# Mutating a nanobody against a Deinococcus HAD family hydrolase

Target, a HAD family hydrolase from Deinococcus: MDPEPLSRPLLVLDLDEALWLGQEDPGAPAGVRFRLRPHLGTFLERALQSYDLAVWTAATEDWMMAGLAAINEATGIDVASRAFFLWHRTRCTPTRNEWGELEWHKPARKFKARWIQRRYPQGRILVIDDRASNYATGYGHLVKVSEWQGDPQDEELLLLAEYLTLIAGVPNFRCLEKRGWRSQVKARL

Starting nanobody, numbered sequentially along its chain: QVQLVESGGGLVQAGGSLRLSCAASGSISSNYNMGWYRQAPGKQRELVATITFLGKLKYADSVKGRFTISRDNAKNTVYLQMNSLKPEDTAVYYCRHSVFSKYDTTDYWGQGTQVTVSS

Nothing here is measured: all structures and effects on binding are computed predictions.

## N31S/K102L/T105Y

In which direction does N31S/K102L/T105Y push predicted binding?

Downward. The nanobody gets a smaller side chain in CDR1, while CDR3 loses a positive charge and gains an aromatic ring. Neither version can be placed reliably on the target, so contacts cannot explain the loss. The starting design remains the reference, the best so far, on which each trial builds.

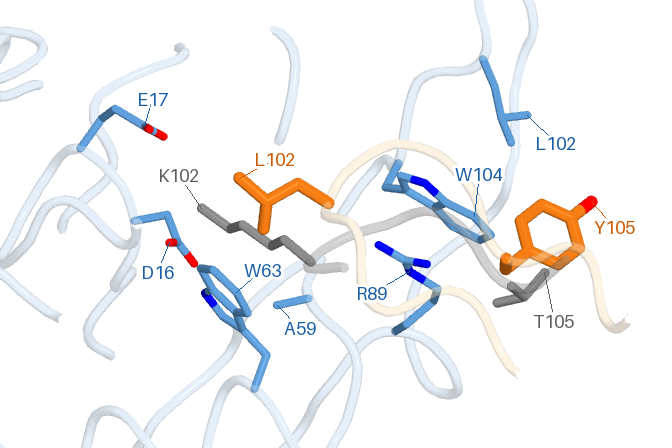
K102L/T105Y near target Asp16, Glu17, Trp63 and Arg89, with the old binder overlaid on the new pose, old side chains gray, new ones orange and target residues blue. These views use one predicted model apiece and draw its polar contacts as dashes; the description keeps to bonds found in a majority of the models.

## F100G/S101R/Y103D

Is F100G/S101R/Y103D predicted to be beneficial, detrimental or neutral?

Detrimental. CDR3 gives up two aromatic side chains and gains a flexible glycine and two charges. Losing nonpolar surface may matter, but there is no dependable pose to check that against. The reference stays.

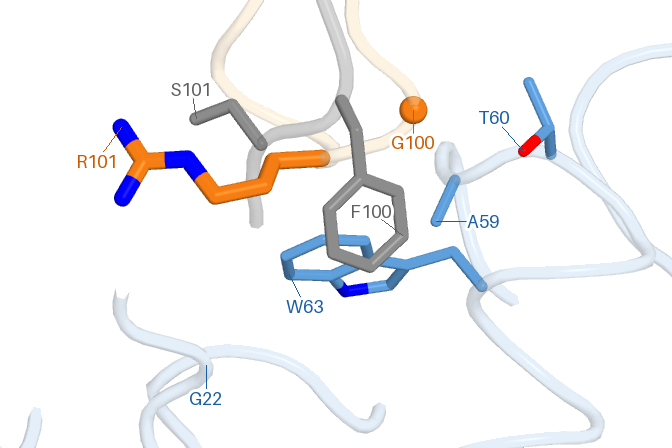
F100G/S101R near target Gly22, Ala59, Thr60 and Trp63, with the old binder overlaid on the new pose.

## F100L/S101L/K102N

Does F100L/S101L/K102N make the modelled association less stable?

Yes, it becomes less stable. This stretch of CDR3 gains leucines and loses its lysine's charge. Its position on the target is still uncertain, and no single mutation can be blamed. All three are dropped.

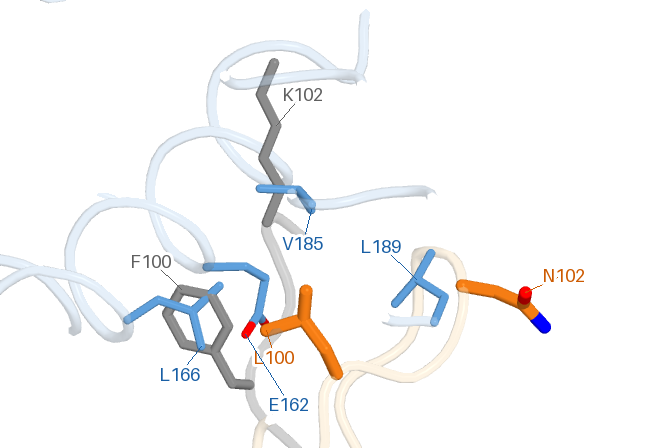
F100L/K102N near target Glu162, Leu166, Val185 and Leu189, with the old binder overlaid on the new pose.

## I28T

Which way does I28T move predicted binding?

Nowhere; it stays about level. Threonine keeps isoleucine's branched shape at this CDR1 position but is smaller and more polar. Neither design settles into a trustworthy pose, and the reference keeps Ile28.

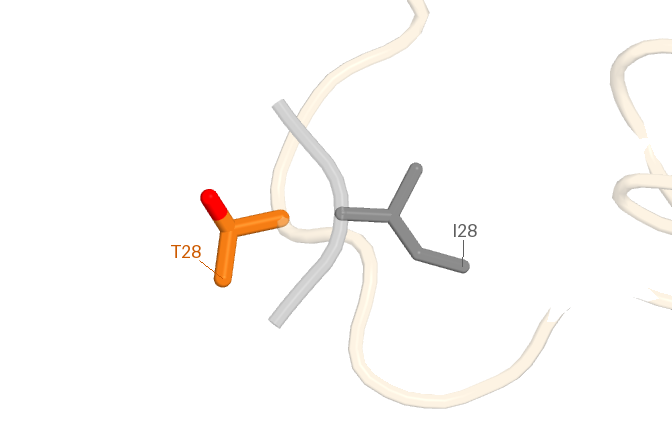
I28T, with the old binder overlaid on the new pose and no target residue close enough to draw.

## S98K/K102R/D107E

Which label fits the prediction for S98K/K102R/D107E: beneficial, detrimental or neutral?

Beneficial. The nanobody now has a well-defined pose, with CDR3 meeting acidic residues on the target. Binder Lys98 forms a salt bridge with Asp62 on a target helix. Binder Arg102 forms salt bridges with target loop residues Asp16 and Glu17, lies against Asp16 and Trp63, and hydrogen-bonds through its backbone to the backbone of target Thr60. Binder Glu107 makes no lasting contact.

Complementary charge is a plausible reason for the gain, though the mutations arrive together and cannot be credited separately. All three enter the reference.

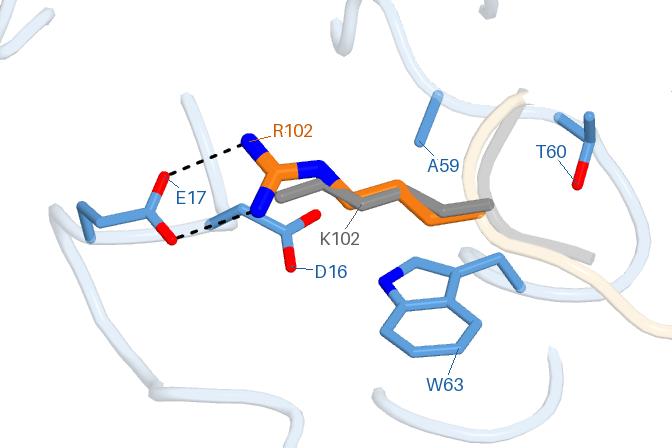
K102R with target Asp16, Glu17, Ala59, Thr60 and Trp63.

## R102Y

Is the association expected to be less stable with R102Y?

Yes, predicted stability falls. The pose also becomes uncertain again. Tyrosine offers a flat ring that could in principle lie against target Trp63, but it has no positive charge for target Asp16 and Glu17, which probably accounts for the loss. Arg102 stays.

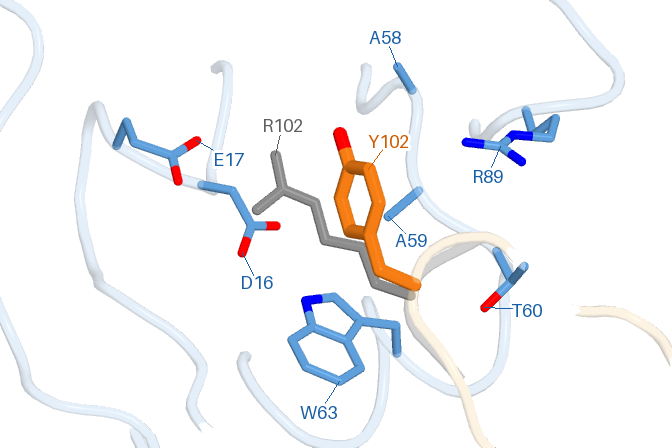
R102Y with target Asp16, Glu17, Thr60, Trp63 and Arg89.

## R102L

In which direction does R102L push computed binding?

Downward. Leucine is purely nonpolar and cannot replace the arginine's salt bridges, and again no reliable pose emerges. With both an aromatic and an aliphatic replacement faring worse, the acidic target loop appears to need more than bulk from binder position 102. The reference keeps its arginine.

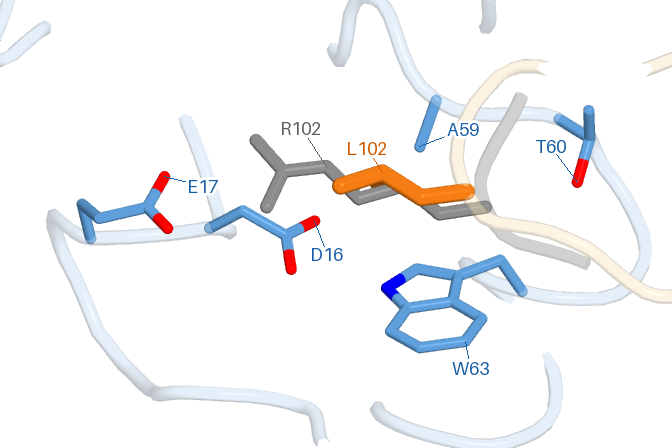
R102L with target Asp16, Glu17, Ala59, Thr60 and Trp63.

## F53D

Is the modelled effect of F53D beneficial, detrimental or neutral?

Neutral. In CDR2, Phe53 rests against target Ala30, whereas aspartate only grazes the target loop at Pro29, Ala30 and Gly31. Since a short, charged side chain does about as well as the ring, that packing seems to contribute little in this reference. The mutation is not kept.

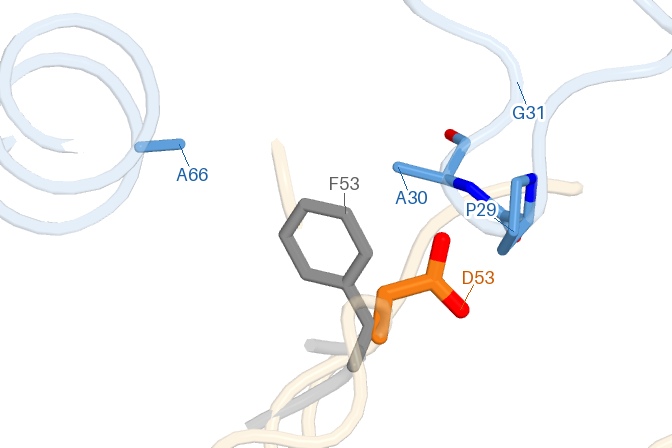
F53D with target Pro29, Ala30, Gly31 and Ala66.

## Y103W

Does Y103W destabilize the predicted complex?

No, stability is about the same. Binder Tyr103 lies against target Arg89, and tryptophan preserves that contact while adding a backbone hydrogen bond to the same residue. Elsewhere, binder Leu54 replaces Asn31 against target Ala30, and binder Phe100 reaches target Val32. Either ring seems to suit the arginine's flat charged group, and the added contacts bring no clear benefit. Tyr103 stays.

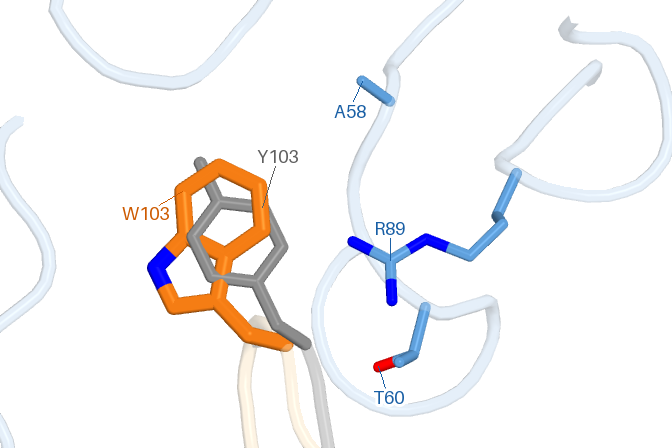
Y103W with target Ala58, Thr60 and Arg89.

## S30T

Where does S30T send predicted binding?

Nowhere; it essentially stays put. Neither serine nor threonine at this CDR1 position holds a steady contact with the target here. Binder Phe100 picks up target Val32 while binder Asn31 leaves target Ala30, with no evident net effect. The reference retains Ser30.

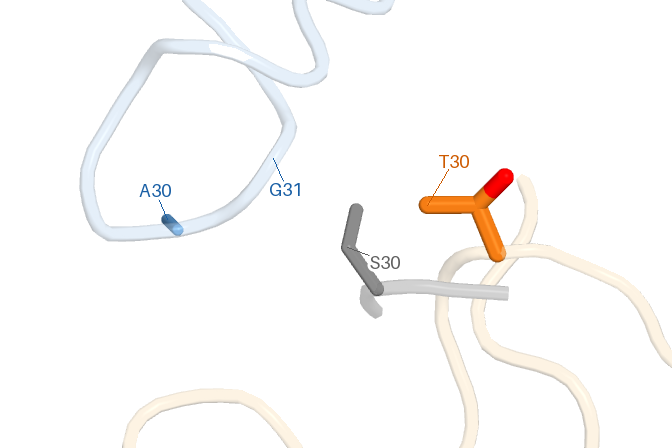
S30T with target Ala30 and Gly31.

## F53W

Does F53W come out as beneficial, detrimental or neutral in the prediction?

Neutral. The larger ring keeps the contact with target Ala30 and extends to Ala66 on the target helix. Binder Asn31 trades its packing against target Ala30 for a hydrogen bond to the backbone of target Gly31, while binder Leu54 and Phe100 meet target Ala30 and Val32, respectively.

Aspartate, phenylalanine and tryptophan thus fare alike, which suggests that position 53 is tolerant in this reference. Phe53 is retained.

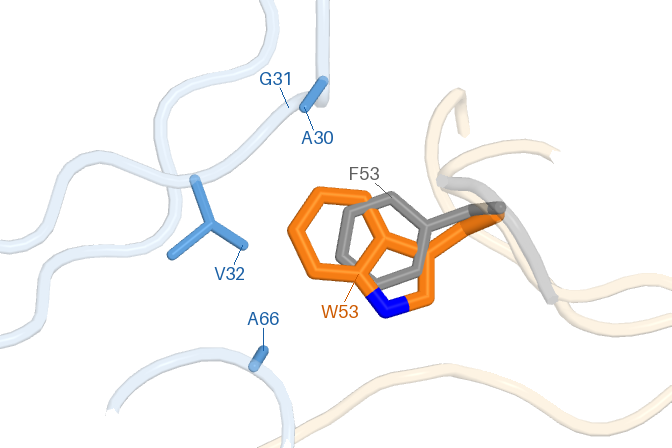
F53W with target Ala30, Gly31, Val32 and Ala66.

## T105S

Does T105S make the computed association less stable?

No, it becomes more stable. In CDR3, Thr105 only brushes target Thr60, whereas serine settles against it. Serine keeps the hydroxyl but lacks threonine's methyl group, so it may let the two loops fit more closely. T105S joins the reference.

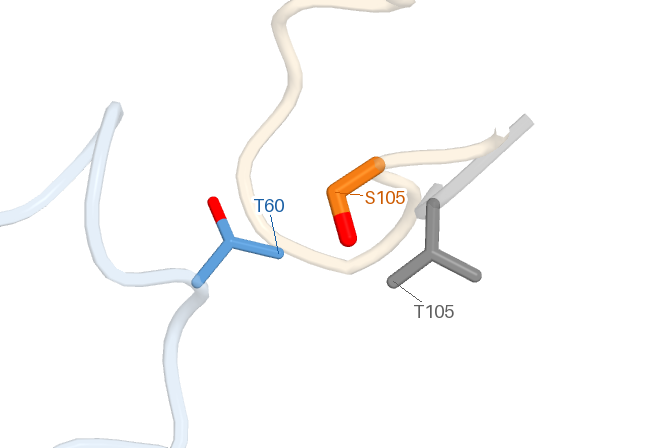
T105S with target Thr60.

## T52N

In which direction does T52N push predicted binding?

Upward, by a large margin. Neither threonine nor asparagine at this CDR2 position makes a persistent target contact, and the changes appear at other residues. Binder Tyr32 now lies against target Pro29 and Ala30, and binder Phe53 leaves target Ala30 and gains contact with Asp62 on the helix.

The effect is therefore probably indirect. Asparagine favors different backbone shapes and local hydrogen bonds than threonine does, and it may reposition CDR2 and neighboring CDR1. T52N is carried forward.

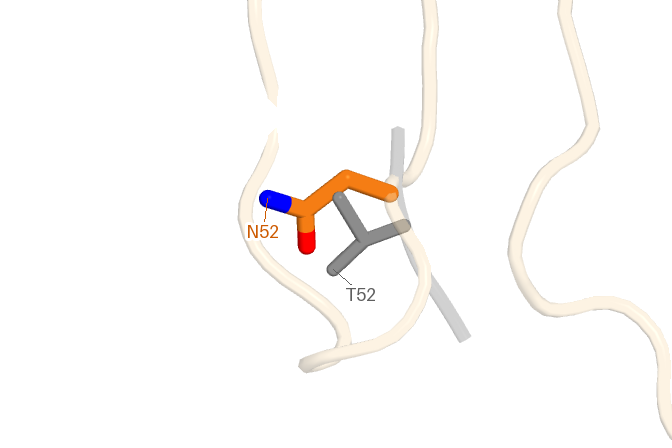
T52N, with no target residue close enough to draw.

## L54W

Is L54W expected to be beneficial, detrimental or neutral?

Strongly detrimental. Binder Leu54 sits against target Ala66, and tryptophan spreads farther to take in target Phe34 and Ala69. However, binder Tyr32 loses target Pro29 and Ala30, and binder Phe53 loses target Asp62, the very contacts that came with T52N. The bulky ring probably makes room for itself at its neighbors' expense. Leu54 stays.

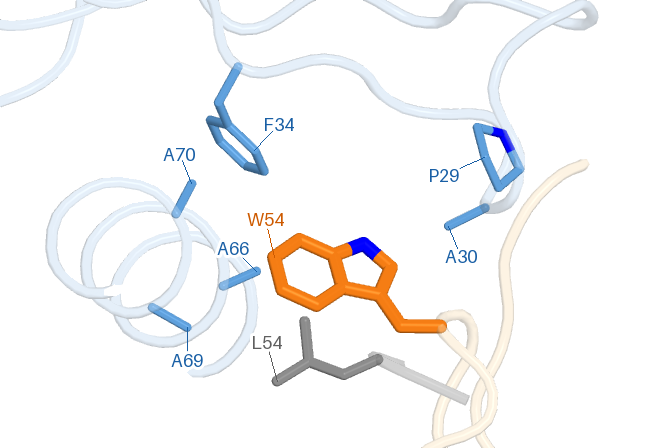
L54W with target Pro29, Ala30, Phe34, Ala66 and Ala69.

## N31K

Does N31K make the modelled complex less stable?

Yes, far less stable. In this reference, Asn31 of CDR1 has no consistent target contact, while lysine presses against target Ala30 and Gly31. Binder Leu54 also gains target Ala30, but binder Tyr32 comes away from target Pro29 and Ala30, and binder Phe53 from target Met65. The long, charged side chain finds no salt bridge on this loop and may disturb the seating of Tyr32. The mutation is dropped.

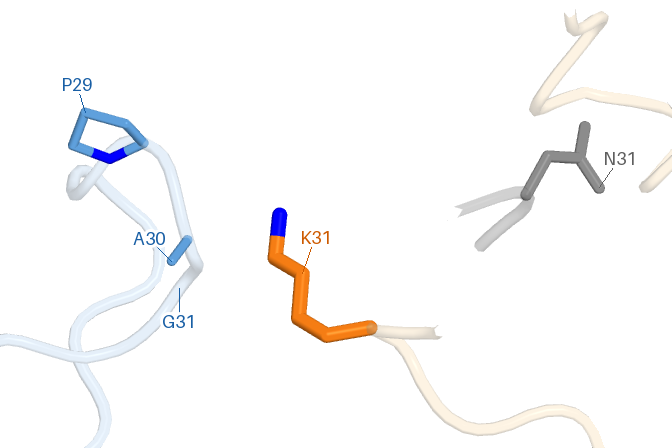
N31K near target Pro29, Ala30 and Gly31, with the old binder overlaid on the new pose.

## T52N/S98K/K102R/T105S/D107E

The best design overall carries these five mutations. It is predicted to bind far better than the start, and its interface is modelled with confidence.

Its sequence: QVQLVESGGGLVQAGGSLRLSCAASGSISSNYNMGWYRQAPGKQRELVATINFLGKLKYADSVKGRFTISRDNAKNTVYLQMNSLKPEDTAVYYCRHKVFSRYDSTEYWGQGTQVTVSS

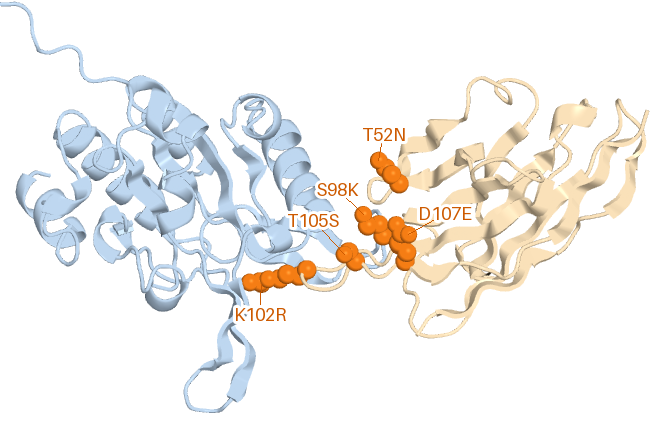
The whole final complex, with the target pale blue, the binder pale orange and side chains that differ from the start as orange spheres.

## What does this target want from a binder?

The predictions favor a CDR3 that brings positive charge to the target's acidic residues: Arg102 for target Asp16 and Glu17, and Lys98 for target Asp62, which also takes a hydrogen bond from Asn33 of CDR1. At target Thr60 they favor a close approach, with backbone hydrogen bonds from binder Ser101 and Arg102 and a small serine at position 105.

Aromatic and nonpolar side chains supply most of the remaining modelled interface. Binder Phe100 nestles among target Ala30, Val32, Phe34, Asp62, Trp63 and Ala66, although no trial changes it alone. Tyrosine or tryptophan at binder position 103 suits target Arg89. Binder Ser30 and Tyr32 cover the target loop around Ala30, while binder Phe53 and Leu54 meet the helix around Ala66. Asparagine is strongly favored over threonine at binder position 52, apparently because it supports this arrangement.

The predictions argue against replacing Arg102 with uncharged tyrosine or leucine, and against tryptophan at binder position 54 or lysine at 31. Those last two both add contacts of their own while Tyr32 loses its hold on the target loop, so preserving the fit of neighboring residues appears to matter more than touching additional target surface.